Fitting an antibody to the V-type domain of CEACAM5

A protein face built from strands and loops poses a mixed chemical problem. Its exposed hydrophobic side chains invite burial, but the polar groups between them need new partners whenever water is displaced. The site considered here, on the Ig-like V-type domain of the human cell adhesion molecule CEACAM5, presented that problem to an antibody Fv.

Target sequence: KLTIESTPFNVAEGKEVLLLVHNLPQHLFGYSWYKGERVDGNRQIIGYVIGTQQATPGPAYSGREIIYPNASLLIQNIIQNDTGFYTLHVIKSDLVNEEATGQFRVYPEL

Starting Fv: VH: EVQLVQSGAEVKKPGASVKVSCKASGYLSSFDLMHWVRQAPGQGLEWIGGINIGDGEPKYRQKFQGRVTMTADTSTSTVYMELSSLRSEDTAVYYCARVYLFPSPYISGDDKFVWGQGTLVTVSS VL: DVQVTQSPSSLSASVGDRVTITCRSSQSLLEVSGVDALSWYLHKPGKAPQLLIYEASNRASGVPDRFSGSGSGTDFTLTISSLQPEDFATYYCMQHRRLPLTFGQGTKVEIK

Computed backbone of the complex, before any changes:
Amino acid sequence: KLTIESTPFNVAEGKEVLLLVHNLPQHLFGYSWYKGERVDGNRQIIGYVIGTQQATPGPAYSGREIIYPNASLLIQNIIQNDTGFYTLHVIKSDLVNEEATGQFRVYPEL
Amino acid sequence: EVQLVQSGAEVKKPGASVKVSCKASGYLSSFDLMHWVRQAPGQGLEWIGGINIGDGEPKYRQKFQGRVTMTADTSTSTVYMELSSLRSEDTAVYYCARVYLFPSPYISGDDKFVWGQGTLVTVSS
Amino acid sequence: DVQVTQSPSSLSASVGDRVTITCRSSQSLLEVSGVDALSWYLHKPGKAPQLLIYEASNRASGVPDRFSGSGSGTDFTLTISSLQPEDFATYYCMQHRRLPLTFGQGTKVEIK
Repeated sequence: KLTIESTPFNVAEGKEVLLLVHNLPQHLFGYSWYKGERVDGNRQIIGYVIGTQQATPGPAYSGREIIYPNASLLIQNIIQNDTGFYTLHVIKSDLVNEEATGQFRVYPEL
Repeated sequence: EVQLVQSGAEVKKPGASVKVSCKASGYLSSFDLMHWVRQAPGQGLEWIGGINIGDGEPKYRQKFQGRVTMTADTSTSTVYMELSSLRSEDTAVYYCARVYLFPSPYISGDDKFVWGQGTLVTVSS
Repeated sequence: DVQVTQSPSSLSASVGDRVTITCRSSQSLLEVSGVDALSWYLHKPGKAPQLLIYEASNRASGVPDRFSGSGSGTDFTLTISSLQPEDFATYYCMQHRRLPLTFGQGTKVEIK
């Protein structure tokens, strides 16, 4: 049920993309975004802890990412290397966690 | 590096209550529960419950529901477990433990699974 | 509740022997992130449990390389490749995939 929609899917270099989260579950400890198709701590972009309201950059954080209260992720100033998959891992208070993967493609701007 | 330091041994009579503290000396994440586990003499390890440090919400094993209260003081990085209506079978070593579920750049692998030194609670007439 | 069953309950072995302890879970411990939520501990009387292996196969810092963990899903193994005198202890597996946290009943390893 948790899903990610990229808006837009085809993104011009230098523009921005929103990874929009649908059906975020309730009763969360927090969530984390990862570059790639799976959770990999070495590719963590940003984590958010709900109880402390603290967003914390990970190893893959570029300074171009903005996290929203509904877990959606905005990536600004898109570069070619941003093409690919992005995975959201949601940590629920019952430990029955969820994840979803979205993607977009970057094309050169003239 | 995370260390968990617990309060000292307690001797109690049946029917009394005991409150054990567990102080963390390092990073304490609200992504997980601070857990309490006990081991009675000659027995295995038994989970009692845990408390979310970020919102103070506890979860208890059904067996202990109604007799256990867990609280957290984030300003001192300390959690507490209080067990009431003590019986002789509550005699055990009580451990606090951090068990962290998934990869994090702020918690190394073996900092995810940290145990306190244990607190002996003896319940005798 | 997730049941976790260790085998054997006890064993006797000589220094230098290869020791294998198994842990079987009633439900898969594989978290959606791809991590198996199973750890192995060494426990000696009067001391806190000592983490040996976390997330099924990762050796904790300072743990000798004779200790290894393997398996995924429901079946897990702790192996001690060459038993040493200090390895006399009780070994536990623990799952943290779901609450309540549950432990195997323990495996007591005795040196002949």

All structures were computed, and every verdict on binding came from a predicted interface score, not a measurement. Antibody residues carry HC or LC for heavy or light chain, numbered sequentially along each; residues without a prefix belong to the target. Each design was made from the working design, the best so far, and compared with it.

The first design combined HC Y106S, LC V32I and LC S33P. The tyrosine had touched target T56 and hydrogen-bonded to the P57 backbone, the valine had lain against N97, E98 and E99, and the serine had met V39. The result was far inferior by the score. No reliable pose emerged. Losing the ring or stiffening the light-chain loop could have been responsible, but the effects were inseparable.

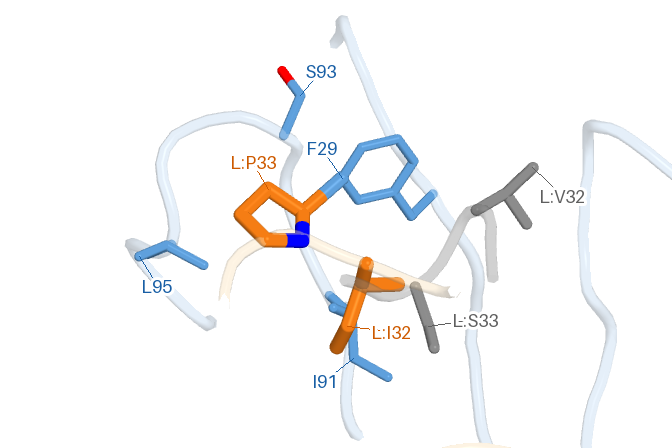
LC V32I and LC S33P near target F29, I91, S93 and L95, with the old binder laid onto the new pose, old side chains gray, new ones orange and target residues blue. Only one of the repeated predictions is pictured each time, with dashes for its possible hydrogen bonds; the text follows the consensus of the predictions, so the two can differ.

LC R97Y replaced an arginine that hydrogen-bonded to the backbone of target L95. The score was about level, and the starting design stayed. The tyrosine only grazed D94, L95 and V96, which suggested that the arginine's bond was dispensable.

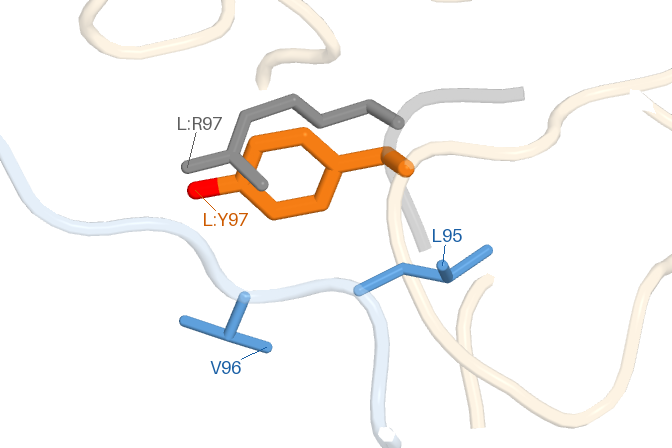
LC R97Y beside target L95 and V96.

LC V35K put a positive charge where valine had made no steady target contact. This design was inferior by the score and could not be placed with confidence. Direct contacts did not explain the loss.

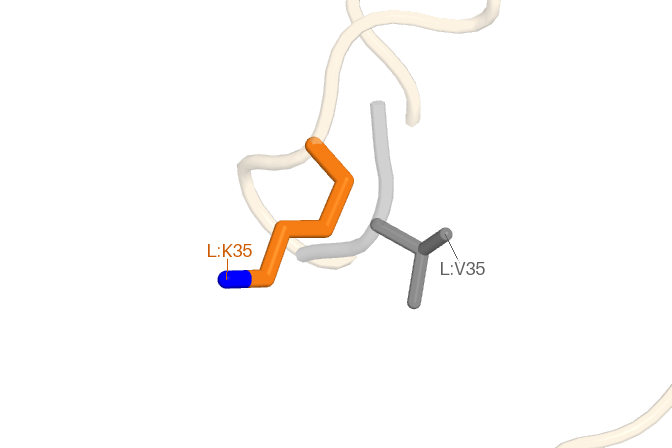
LC V35K, with no target residue close enough to draw.

LC L99S exchanged a leucine resting on target L95 for a small polar residue. By the score, it was far inferior. No dependable pose remained, plausibly because serine could not replace the hydrophobic contact between the leucines.

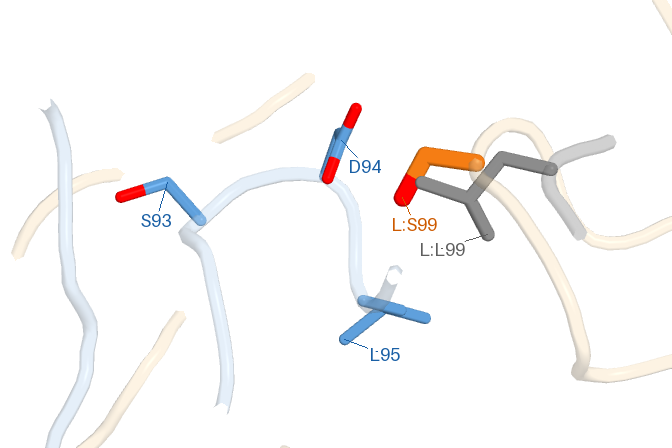
LC L99S near target S93, D94 and L95.

HC N52I altered an asparagine lying against target F29. The design proved inferior, and its placement was uncertain. Added hydrophobicity was apparently not enough beside this ring; isoleucine's branching close to the backbone may have fitted poorly.

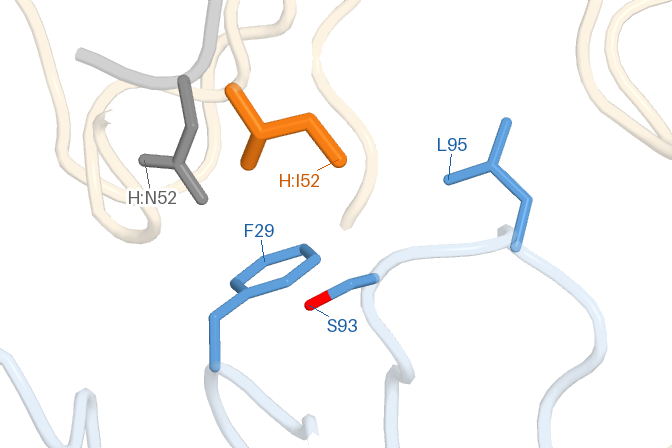
HC N52I near target F29, S93 and L95.

HC P105A removed a proline in the third heavy-chain binding loop, CDR-H3, that touched target Q44 and P59. Slightly superior by the score, this became the working design. The alanine met N42 and formed a backbone-to-backbone hydrogen bond with G41. Unlike proline, alanine has an amide hydrogen to donate, and this or its freer backbone may have helped.

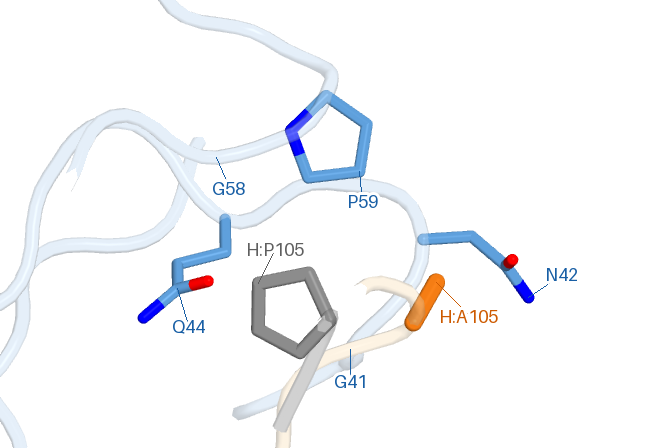
HC P105A among target G41, N42, Q44 and P59.

HC Y106K replaced the tyrosine, which now lay along target P57, G58 and P59. The score hardly moved, and the substitution was not kept. Lysine still touched G58 and P59 and hydrogen-bonded to the P57 backbone, so a long, flexible side chain seemed able to stand in for the ring.

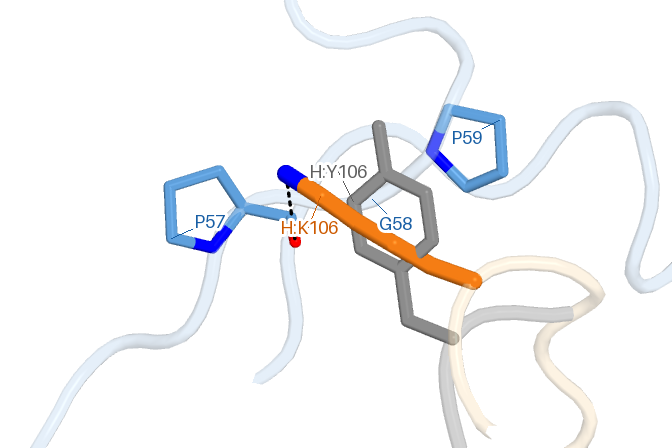
HC Y106K beside target P57, G58 and P59.

LC H96F changed a histidine that only brushed target L95. It was neither superior nor inferior and was left behind. Phenylalanine made equally marginal contact, probably burying little extra surface.

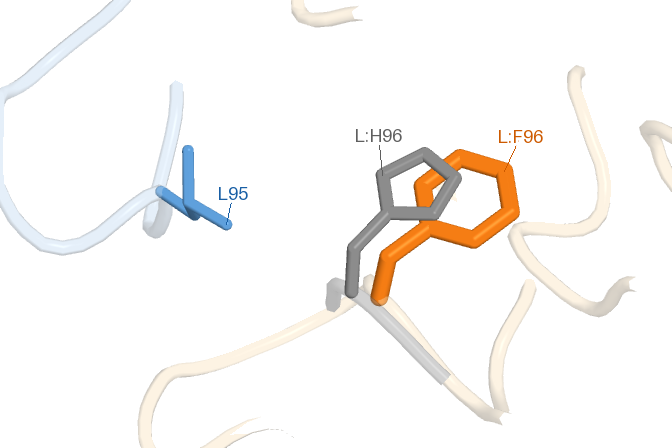
LC H96F near target L95.

HC F102L, HC Y106D and LC E31Q came together. The phenylalanine had covered target F29 through S32, G47 through V49, and I91. The tyrosine had lined P57 through P59, and the glutamate had hydrogen-bonded to H89 and N97. The combination was inferior by the score. The pose shifted, leaving all three new residues in faint contact, and no single substitution could be blamed.

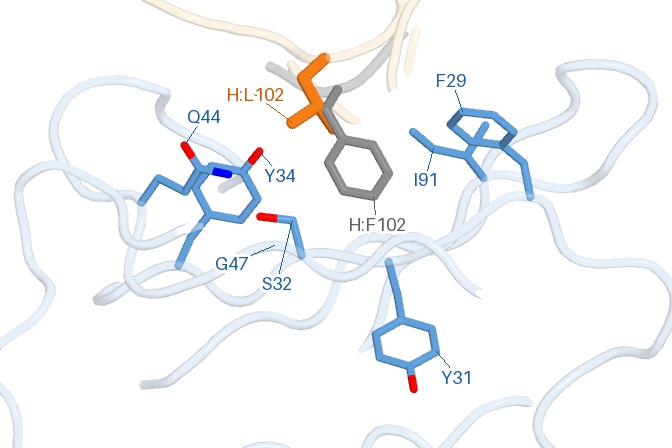
HC F102L among target S32, Y34, Q44 and I91.

Another design joined HC N52F, LC V32P and LC R97Y. In the working design, the asparagine hydrogen-bonded to target S93, the valine touched N97 through E99, and the arginine bonded to the L95 backbone. This set was far superior by the score, and all three were carried forward. Phenylalanine contacted both F29 and L95, proline kept the valine's partners, and tyrosine skimmed D94 through V96. An aromatic bridge between hydrophobic residues was a plausible contributor, as was a stiffer light-chain loop, though neither was isolated here.

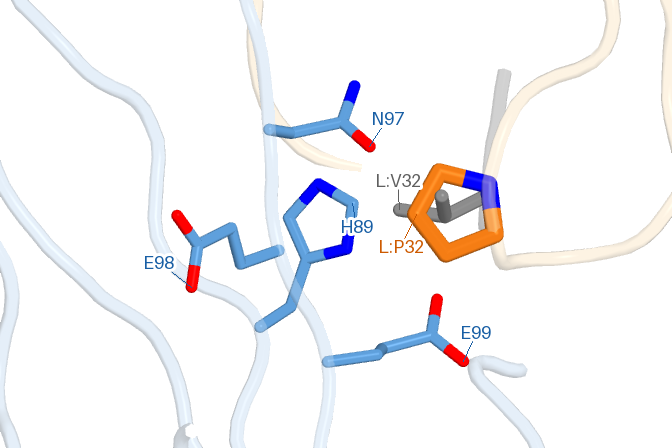
LC V32P beside target H89, N97, E98 and E99.

HC P103G, LC P32L and LC Y97V followed. The heavy-chain proline had touched target Y34 and V39, its backbone hydrogen-bonding to Y34. The light-chain proline had met N97 through E99, while the tyrosine had lightly brushed D94 through V96. The design came out far inferior, without a trustworthy pose. Removing two prolines may have loosened loops that needed to hold their shape.

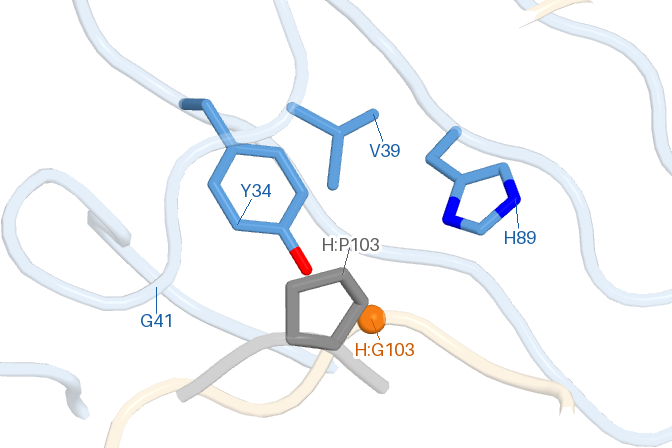
HC P103G near target Y34, V39, G41 and H89.

HC G54W, HC F102T and LC L101V were also tried as a group. The glycine backbone had hydrogen-bonded to target T52, the phenylalanine had covered G30 through S32, H89 and I91, and the leucine had scarcely reached L95. The score rated this far inferior, and no convincing complex formed. Crowding by tryptophan and lost hydrophobic packing were both possible causes.

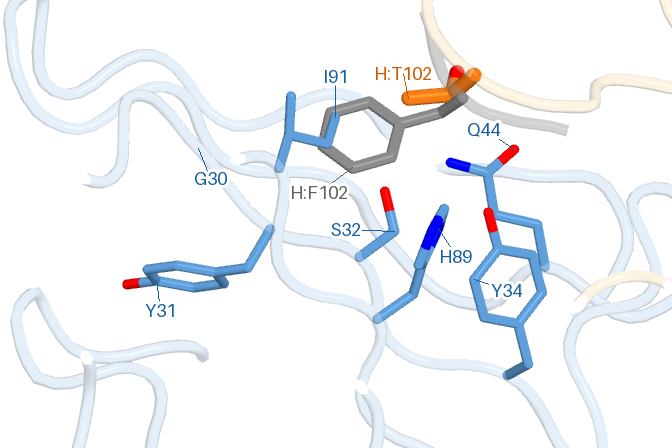
HC F102T among target G30, Y31, S32, H89 and I91.

HC D55A, HC F102V and LC Y97F changed an aspartate against target F29, the same phenylalanine over S32 and I91, and the tyrosine at the edge of D94 through V96. The outcome was far inferior by the score. Alanine and the new phenylalanine kept their predecessors' contacts, but valine hardly reached the target, and LC E31 lost its bond to N97. Valine may have been too short, although it was not tested alone.

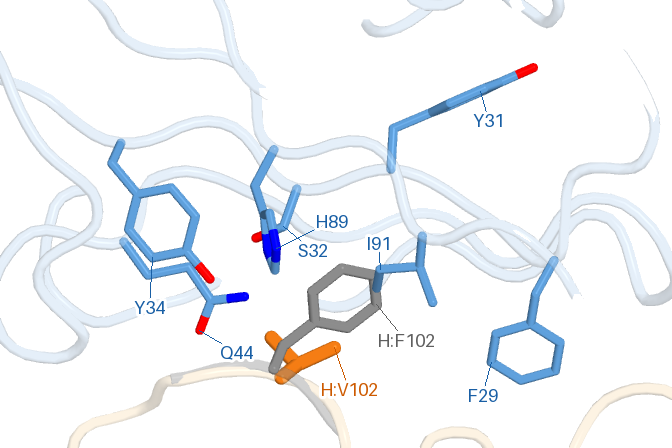
HC F102V near target S32, Y34, Q44 and I91.

HC F102Y added only a hydroxyl to the ring covering target G30 through S32, H89 and I91. It was inferior by the score. Tyrosine gained hydrogen bonds to the Y31 and Y48 backbones, but HC F31 lost contact with G47, and HC F52 with L95. The new bonds probably did not repay the disturbed packing and the cost of stripping water from the hydroxyl.

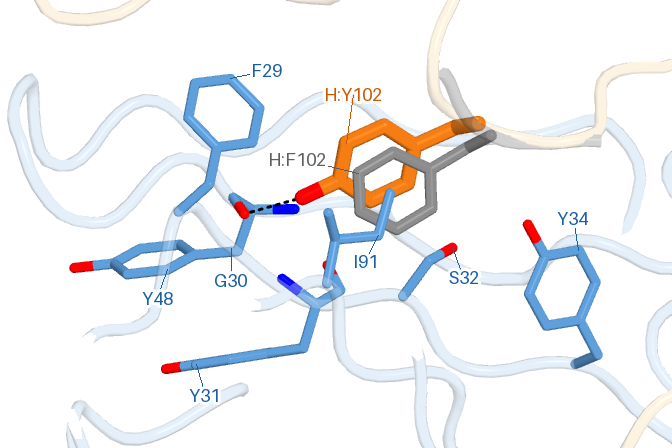
HC F102Y among target F29, Y31, S32, Y48 and I91.

HC S30I enlarged a serine in glancing contact with target F29, V49, Q54 and T56. A far inferior design resulted. Isoleucine settled against V49 and Q54, yet target D94 lost its salt bridge to LC R98 and its backbone bond to LC L99. Bulk at one edge may have tilted the antibody away from the other.

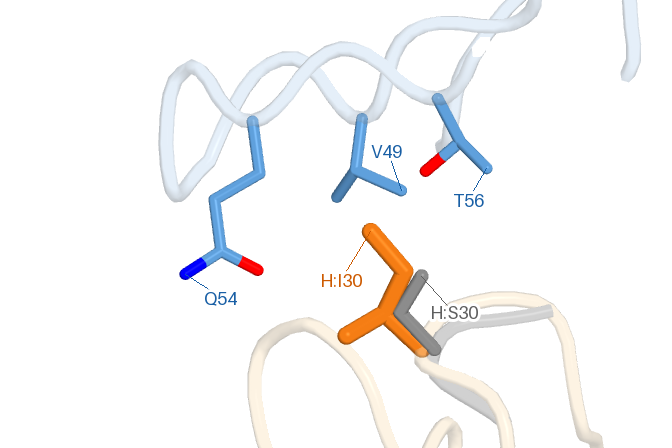
HC S30I beside target V49, Q54 and T56.

HC L33M replaced a leucine now resting against target L95. The two designs were roughly equal by the score, so leucine stayed. Methionine kept the contact, as might be expected of a similarly sized hydrophobic residue.

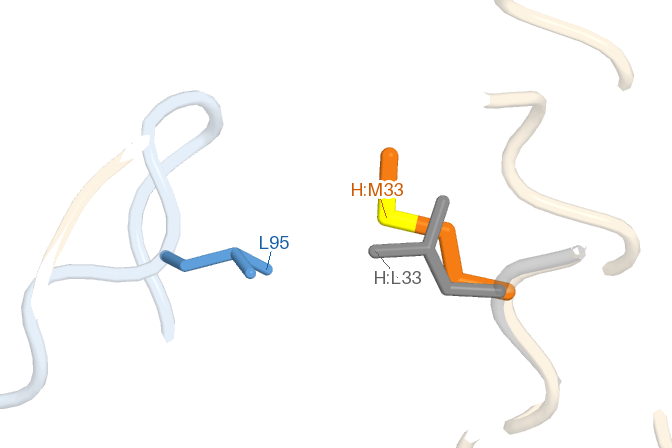
HC L33M beside target L95.

HC F102L was then made alone, removing the ring from target G30 through S32, H89 and I91. It was superior by the score and entered the working design. Leucine held S32 and I91, while HC F31 gained F29, Y48 and I91. The smaller side chain seemingly made room for that neighboring ring. The salt bridge from LC R98 to D94 disappeared, so it was apparently not essential. The earlier group containing this substitution had given no sign of its value, perhaps because of its companions or its different background.

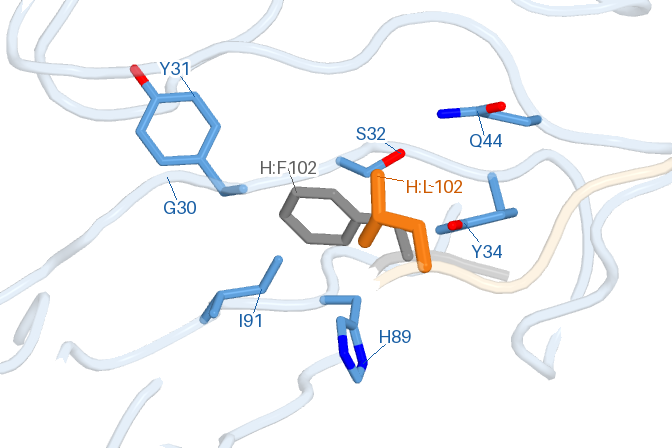
HC F102L among target G30, Y31, S32, H89 and I91.

HC F52N, HC L102F and LC Y97R restored three starting residues. The phenylalanine had touched target F29, S93 and L95, the leucine S32 and I91, and the tyrosine V96. By the score the reversal was far inferior, and it yielded no reliable pose. The remaining HC P105A and LC V32P thus appeared insufficient to sustain the gain.

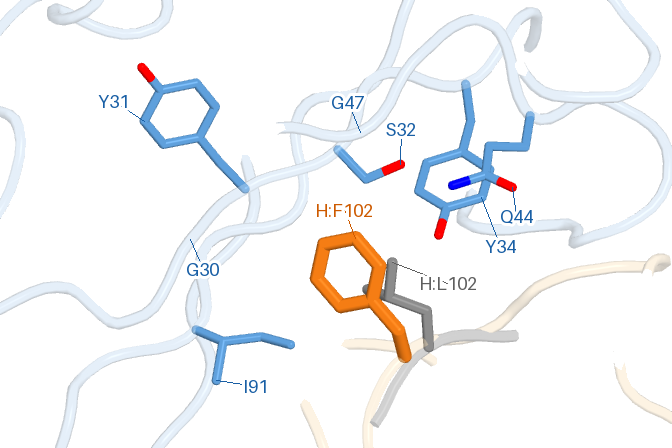
HC L102F near target Y31, S32, G47 and I91.

The best design overall carried HC N52F, HC F102L, HC P105A, LC V32P and LC R97Y. It was far superior to the start by the score, with a confidently predicted interface.

Final Fv: VH: EVQLVQSGAEVKKPGASVKVSCKASGYLSSFDLMHWVRQAPGQGLEWIGGIFIGDGEPKYRQKFQGRVTMTADTSTSTVYMELSSLRSEDTAVYYCARVYLLPSAYISGDDKFVWGQGTLVTVSS VL: DVQVTQSPSSLSASVGDRVTITCRSSQSLLEPSGVDALSWYLHKPGKAPQLLIYEASNRASGVPDRFSGSGSGTDFTLTISSLQPEDFATYYCMQHYRLPLTFGQGTKVEIK

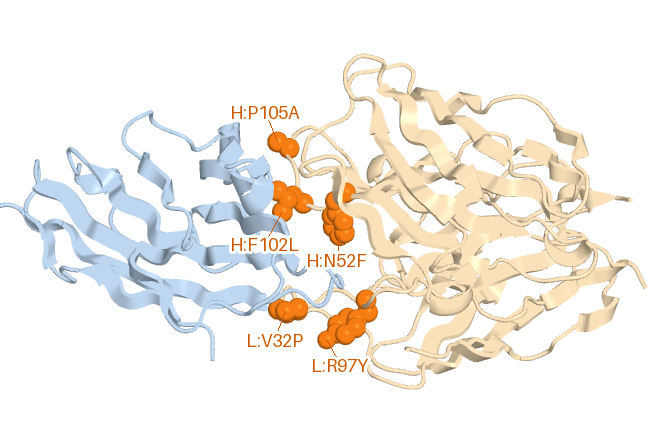
The final complex, with the target pale blue, the binder pale orange and side chains that differ from the start as orange spheres.

The predictions favored well-fitted hydrophobic cover over target F29, I91 and L95. Aromatic rings at HC 31 and HC 52 supplied it, together with leucines at HC 33, HC 101, HC 102 and LC 99. Shape mattered: at HC 102, leucine surpassed phenylalanine, which surpassed tyrosine, whereas HC 33 accepted methionine. Around this core, the predictions slightly favored alanine over proline at HC 105, accepted tyrosine or lysine at HC 106, and were best with prolines at HC 103 and LC 32, although neither proline was tested singly.

The choices to avoid, by these predictions, were serine at LC 99, isoleucine at HC 30 or HC 52, and lysine at LC 35. Short branched residues at HC 102 were also suspect, though seen only in combinations. Extra hydrogen bonds or bulk did not appear to pay when they disturbed the fit elsewhere on the target.